The target is a cell wall hydrolase from a Clostridiaceae bacterium.

Target sequence: MNFIYNGKIYASLKVMADALGLKTLYEEVSDSILLTRHSFYFNANYTYEDLYWLSRIVHAEAAHESYEGKVAVANVVLNRVRHDSFPDTIYGVIFDKAGGVQFTPVAAGTIYNDPSEEAIRAAKDALNGYNNVSWCLFFFNPKLAKSFWIADTCDFYKSIGNHDFYF

Starting nanobody, numbered sequentially along the chain: QVQLQESGGGLVQAGGSLRLSCAASRSISKGFIMNWYRQPPGMQRELVATINDKDRIAYADSVKGRFTISRDRARNTVYLQMNSLKPEDTGVYYCNAKHPLGSAYDFERYWGQGTQVTVSS

Every structure and change in binding described here is a computer prediction, with no laboratory measurement behind it.

## Round 1: N52F/R56M

The nanobody's N52 and R56, both in CDR2, rest against the target's W135. What happens if N52F/R56M offers that tryptophan two hydrophobic neighbours?

The pair is predicted to weaken binding, so the starting design remains the incumbent, our best so far. The variant cannot be placed reliably on the target. A greasy side chain must also fit, and either of these may not.

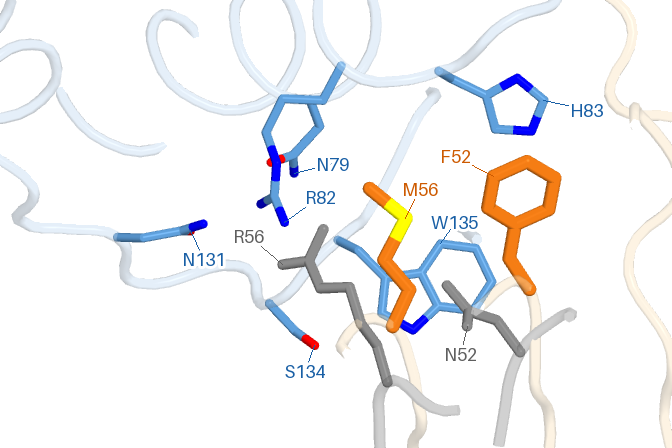
N52F/R56M near the target's S134 and W135, with old side chains in gray, new ones in orange and target residues in blue. These views use one predicted model apiece and draw its polar contacts as dashes; only those that persist from model to model count as bonds in the text.

## Round 2: N52S/A58M

How about N52S/A58M, which shrinks the residue beside the target's W135 and lengthens the alanine lying against its F167?

Predicted binding weakens, and both mutations are dropped. With no dependable model of the complex, we cannot tell whether serine offers too little or methionine takes up too much room.

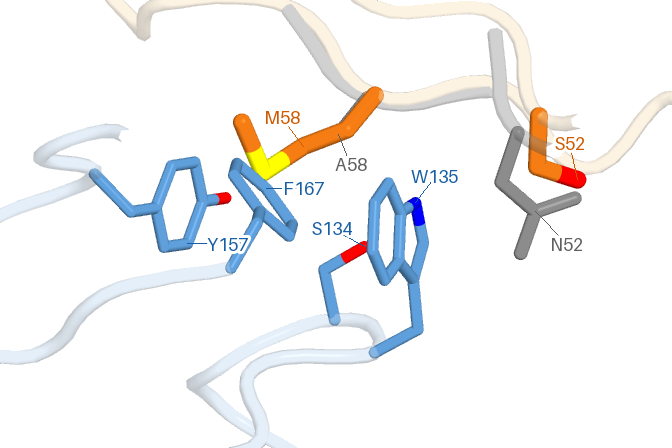
N52S/A58M laid onto the earlier pose, with the target's W135, Y157 and F167.

## Round 3: A104P/Y105F/R109K

In CDR3, A104 touches the target's F86. Y105 lies against its F86, Q102, F138 and W149 and hydrogen-bonds to Q102, while R109 bonds to the target's T153 backbone and forms a salt bridge with D155. What does A104P/Y105F/R109K do?

It is predicted to strengthen binding greatly and becomes the incumbent. P104 meets the target's S85 and F86, F105 keeps the three aromatic partners but leaves Q102, and K109 holds only the T153 bond. The nanobody's F107 now reaches T153, while its K98 loses a bond to the target's F167 backbone. Proline may stiffen the loop and phenylalanine may suit the aromatic patch, but this round cannot divide the credit.

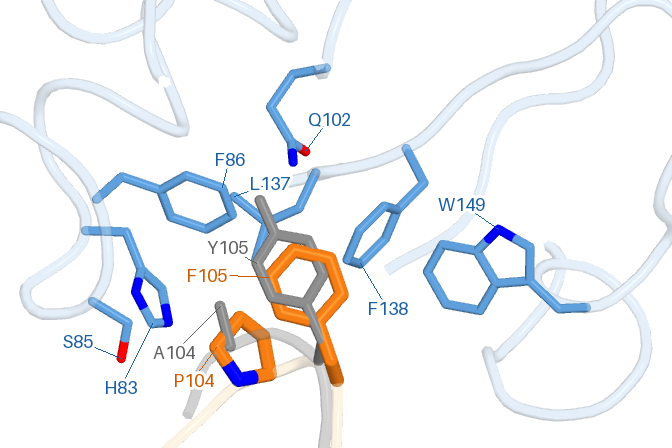
A104P and Y105F among the target's S85, F86, Q102, F138 and W149.

## Round 4: N52L/K109L

Can leucine stand in for polar residues? N52L/K109L replaces the asparagine on the target's W135 and the lysine bonded to its T153 backbone.

Binding is predicted to weaken sharply, and the incumbent stays. No clear arrangement of the two proteins emerges. Leucine's side chain cannot donate a hydrogen bond, a plausible cost at 109, though position 52 may contribute too.

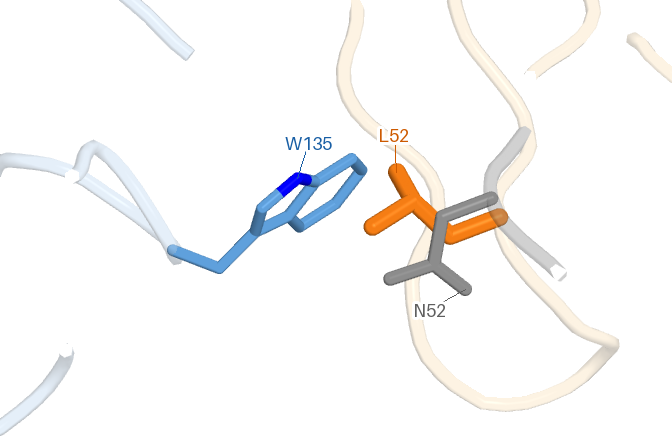
N52L laid onto the earlier pose, beside the target's W135.

## Round 5: F105Y/F107Y/K109A

F105 sits among the target's F86, F138 and W149, and both F107 and K109 contact its T153. Where does F105Y/F107Y/K109A lead, adding hydroxyls and trimming the lysine?

It leads to much weaker predicted binding and an uncertain placement, so it is discarded. Hydroxyls can be costly to bury, and alanine cannot reach as lysine does. Any of the three could be responsible.

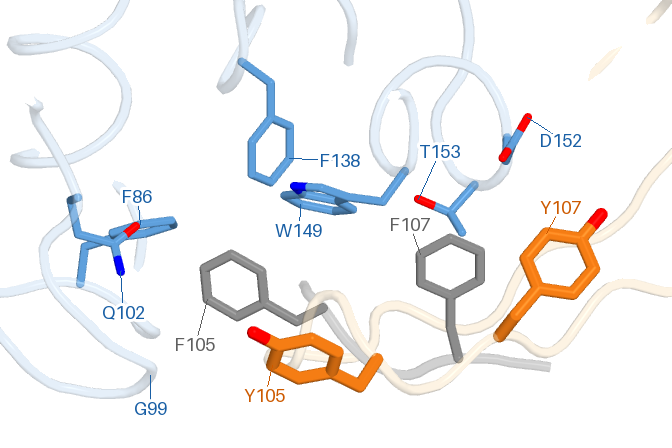
F105Y and F107Y laid onto the earlier pose, with the target's F86, F138, W149 and T153.

## Round 6: T50K

The nanobody's T50 touches both W135 and F167 of the target. Lysine can pair favourably with aromatic rings, so how does T50K fare?

This mutation alone is predicted to weaken binding severely, and threonine stays. The model finds no convincing fit, perhaps because a long, charged side chain is hard to house against both rings.

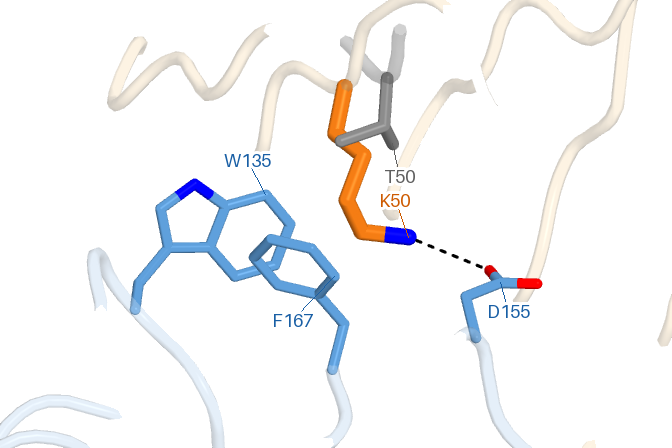
T50K with the target's W135, D155 and F167.

## Round 7: A58W/K109N

What follows from A58W/K109N, which puts a large ring where alanine meets the target's F167 and a short amide where lysine meets its T153?

Predicted binding falls steeply, leaving the incumbent in place. The complex is too uncertain to read contacts from. Tryptophan may crowd the site, or asparagine may fall short of the target's backbone.

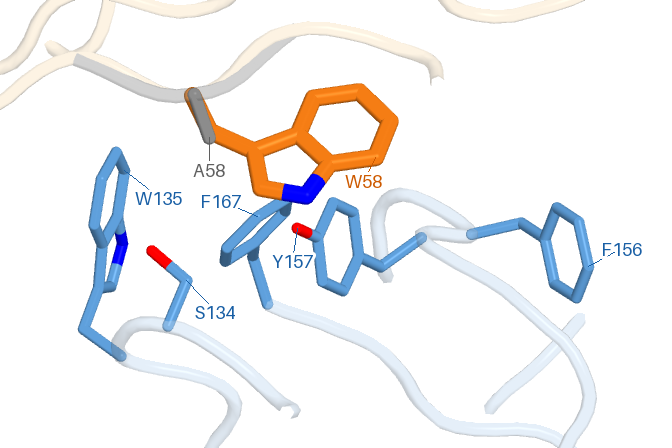
A58W laid onto the earlier pose, near the target's W135, Y157 and F167.

## Round 8: K54R/A58V/K98Y

The nanobody's K54 and K98 form salt bridges with the target's D84 and D155 respectively, and A58 adjoins its F167. What should we expect from K54R/A58V/K98Y?

The trio is predicted to weaken binding greatly and is set aside. Its position on the target is unresolved. Arginine preserves the charge at 54, but tyrosine removes it at 98, making that a natural, though unproven, suspect.

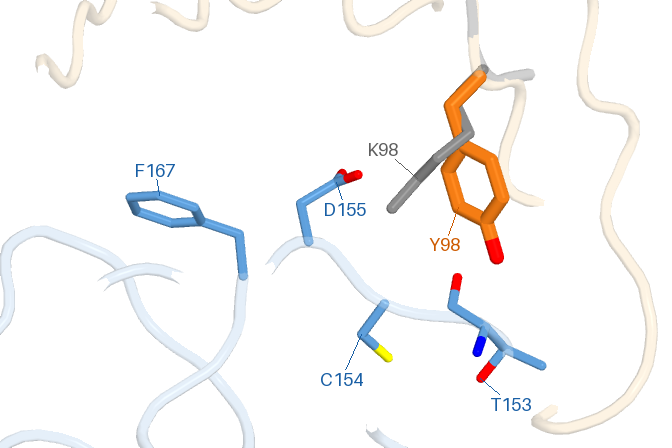
K98Y laid onto the earlier pose, with the target's T153, D155 and F167.

## Round 9: T50V/I57Y/K98V

Valine is nearly threonine's shape. What comes of T50V/I57Y/K98V, given that T50 lies on the target's W135 and F167, I57 only grazes W135, and K98 pairs with D155?

Much weaker binding is predicted, and nothing is kept. No trustworthy complex forms. Once again the target's D155 loses a positive partner, although the CDR2 mutations could also matter.

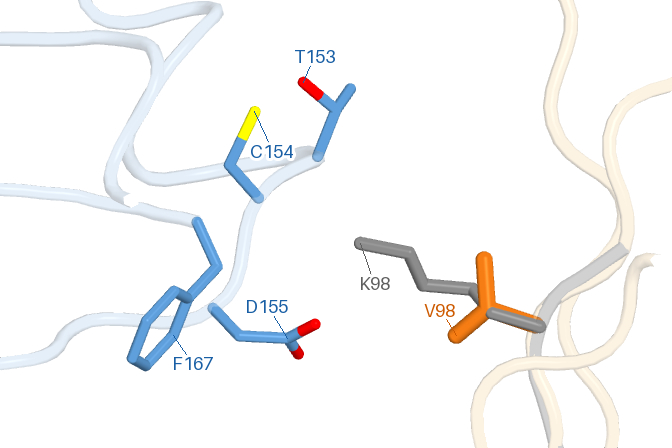
K98V laid onto the earlier pose, with the target's T153, D155 and F167.

## Round 10: K54F

K54 reaches from CDR2 to the target's D84. Is a phenyl ring a fair trade for that salt bridge, as in K54F?

The swap is predicted to weaken binding drastically, so lysine remains. F54 makes no lasting contact with the target. Since nothing else is mutated, the lost charge pair is the likely cause.

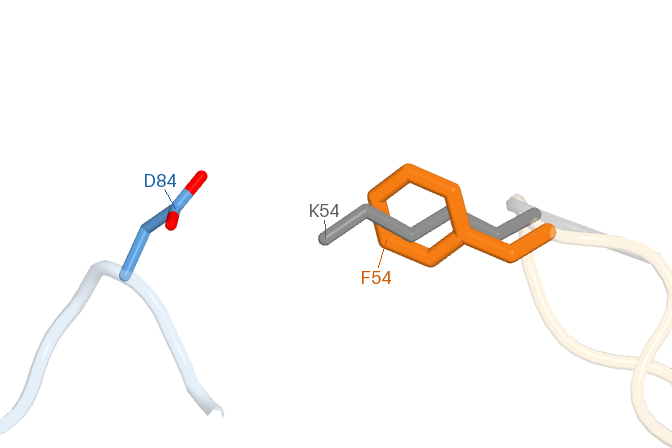
K54F and the target's D84.

## Round 11: N52S

What does N52S do by itself, shortening the asparagine that leans on the target's W135?

It is predicted to weaken binding and is not retained. S52 still touches W135, and the nanobody's R56 and K98 gain hydrogen bonds involving the backbone at the target's W135 and F167. However, the nanobody's D53 approaches the like-charged target residue D84, and its D61 loses a salt bridge to the target's K158. Those electrostatic costs may outweigh the new bonds.

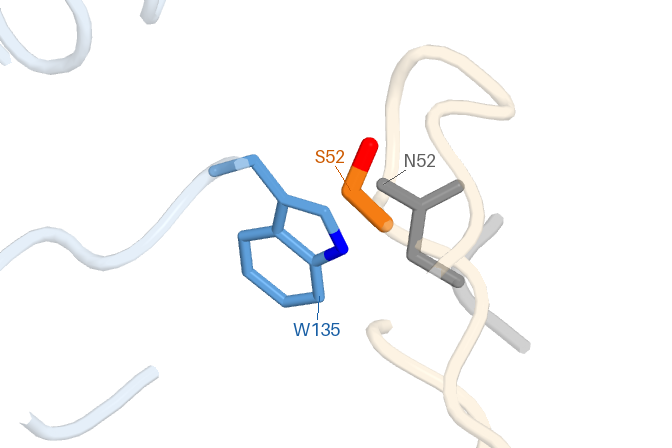
N52S beside the target's W135.

## Round 12: T50E/R56L/F105Q

T50 contacts the target's W135 and F167, R56 its W135, and F105 its F86, F138 and W149. How do these rings respond to T50E/R56L/F105Q?

The prediction is far weaker binding, with no settled orientation, and the incumbent holds. An acid at 50 and an amide at 105 may both suit these nonpolar surfaces poorly. The leucine's role cannot be separated out.

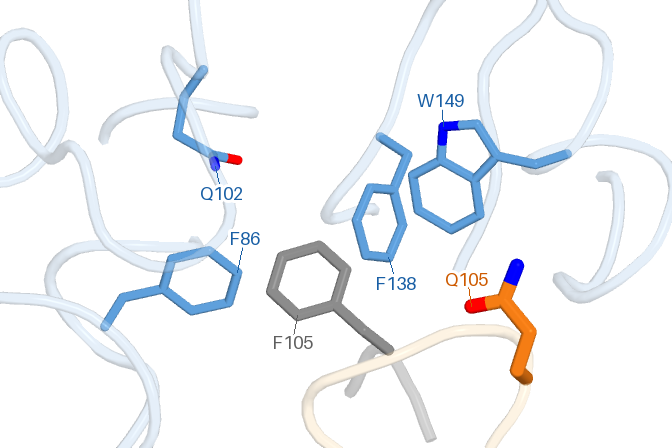
F105Q laid onto the earlier pose, among the target's F86, Q102, F138 and W149.

## Round 13: R56I/Y59W/S103G

R56 lies on the target's W135, whereas Y59 and S103 merely brush its Y157 and S85. How much does R56I/Y59W/S103G matter?

It is predicted to weaken binding substantially and is dropped. The binding geometry is unclear, and the old contacts explain little. Branched isoleucine may fit awkwardly, or glycine may loosen CDR3.

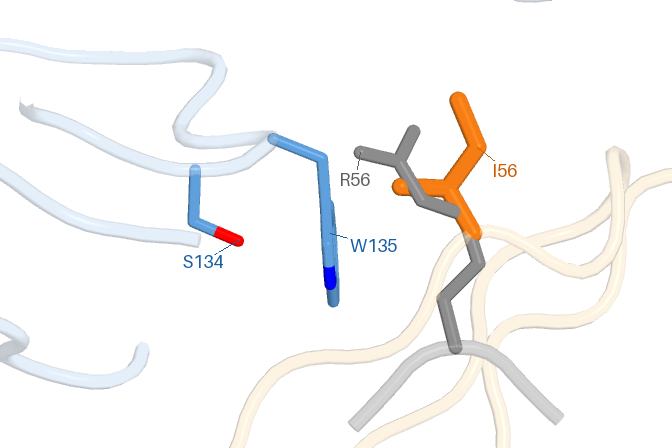
R56I beside the target's S134 and W135.

## Round 14: T50F/N52F/P104Q

Should rings be met with rings? T50F/N52F/P104Q changes two residues on the target's W135, with T50 also touching F167, and replaces the proline against its S85 and F86.

Predicted binding weakens dramatically, so the incumbent continues. The model cannot seat this variant with any certainty. Two phenylalanines may overfill the space, while glutamine gives up proline's rigidity.

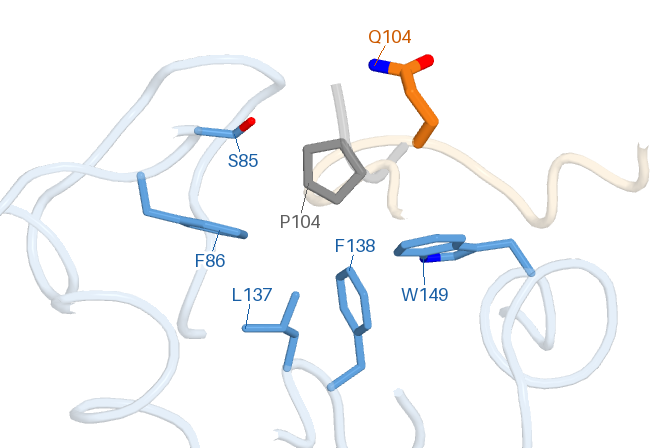
P104Q laid onto the earlier pose, near the target's S85, F86 and W149.

## Round 15: K109R

K109 hydrogen-bonds to the target's T153 backbone. What happens when K109R restores the starting residue?

The reversal is predicted to strengthen binding, giving a new incumbent. R109 keeps the T153 bond and regains the salt bridge to the target's D155, although the nanobody's N35 loses its hydrogen bond there. Arginine's broad guanidinium group probably serves both partners at once. This also suggests that the gain in round 3 came from A104P, Y105F or both.

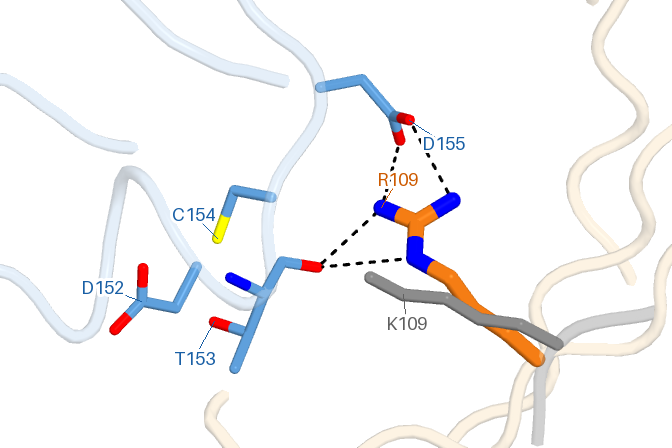
K109R with the target's T153, C154 and D155.

## Round 16: T50D

Aspartate is close to threonine in size. How does T50D sit in the spot against the target's W135 and F167?

Binding is predicted to become far weaker, and the mutation is rejected. No credible docking remains. With lysine also disfavoured on its own, this spot appears to resist either charge, perhaps because burial strips away water.

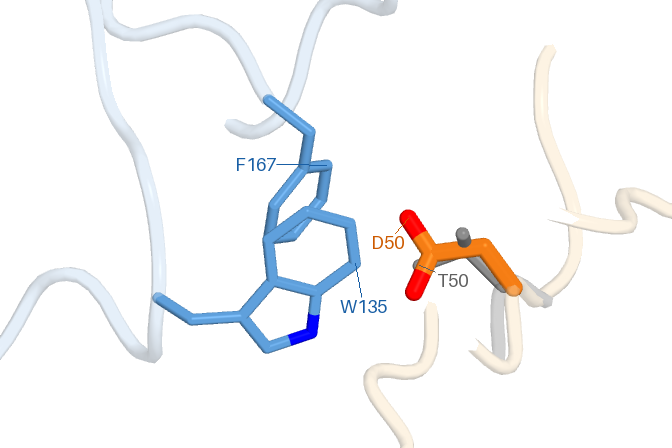
T50D laid onto the earlier pose, with the target's W135 and F167.

## Round 17: R56F/R109Q

R56 rests on the target's W135, and R109 engages its T153 and D155. What if R56F/R109Q replaces both arginines?

A large loss of binding is predicted, and the incumbent stands. The partners find no well-defined arrangement. Glutamine can hydrogen-bond but cannot form a salt bridge, a likely cost that we cannot disentangle from the phenylalanine.

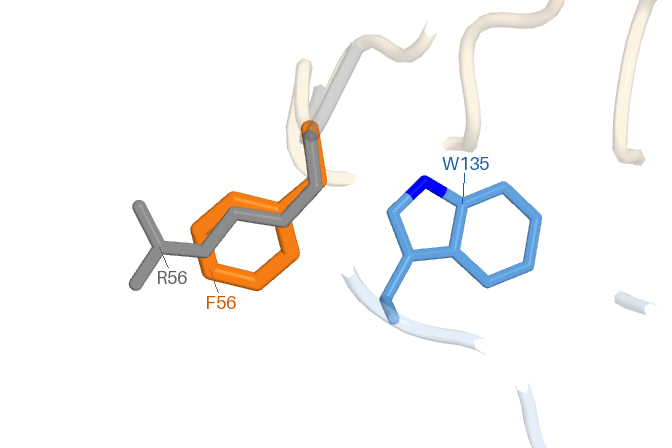
R56F laid onto the earlier pose, beside the target's W135.

## Round 18: R56Q/K98R

What about R56Q/K98R, which makes the arginine on the target's W135 neutral and exchanges the lysine paired with its D155 for arginine?

Together they are predicted to strengthen binding, and both are kept. Q56 still lies on W135, while R98 holds the salt bridge and adds a hydrogen bond to the target's F167 backbone. The nanobody's N35 and Y37 gain contacts with D155. CDR3 also shifts: its L101 reaches the target's F86, P104 leaves S85 and F86, and F105 leaves F138. The richer network around D155 may explain the gain, though neither mutation is tested alone.

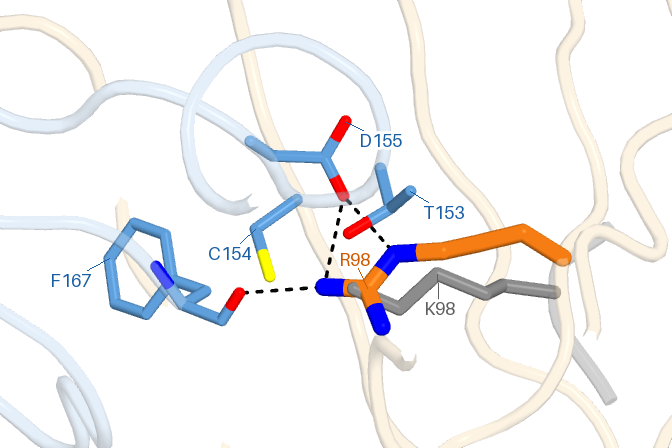
K98R with the target's T153, C154, D155 and F167.

## What does this target want?

The best design overall carries R56Q/K98R/A104P/Y105F and is predicted to bind far more strongly than the starting nanobody.

Final sequence: QVQLQESGGGLVQAGGSLRLSCAASRSISKGFIMNWYRQPPGMQRELVATINDKDQIAYADSVKGRFTISRDRARNTVYLQMNSLKPEDTGVYYCNARHPLGSPFDFERYWGQGTQVTVSS

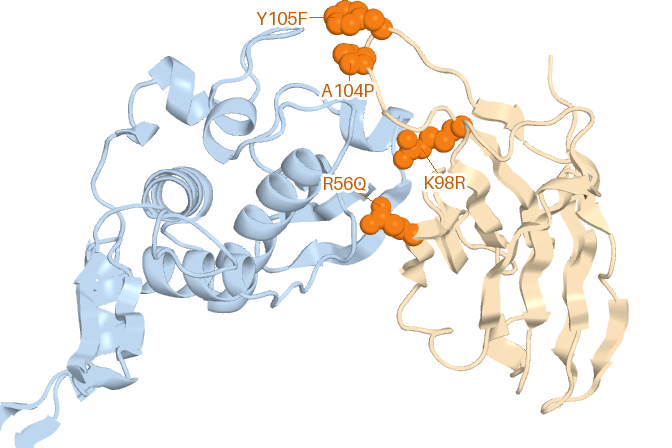
The whole final complex, with the target in pale blue, the nanobody in pale orange and the side chains that differ from the start as orange spheres.

The predictions favor positive partners for the target's acids. Its D155 takes the nanobody's R98 and R109, which also bond to nearby target backbone, along with hydrogen bonds from N35 and Y37. The target's D84 pairs with K54, and its K158 with the nanobody's D61.

Against the target's W135 and F167, they favor the modest, uncharged T50, N52, Q56 and A58, supported by I33 and L47. In CDR3 they favor nonpolar packing, with L101 on the target's F86 and F138, P104 on W149, and F107 on T153. F105 arrives with the largest gain but has no clear contact in the final model.

The clearest things to avoid are a charge at nanobody position 50, serine at 52 and trading away K54's salt bridge. Neutral residues at 98 or 109 and larger hydrophobic ones at 50, 52 or 58 are also disfavoured, as are hydrophobic replacements at 56, though that evidence comes only from combined mutations.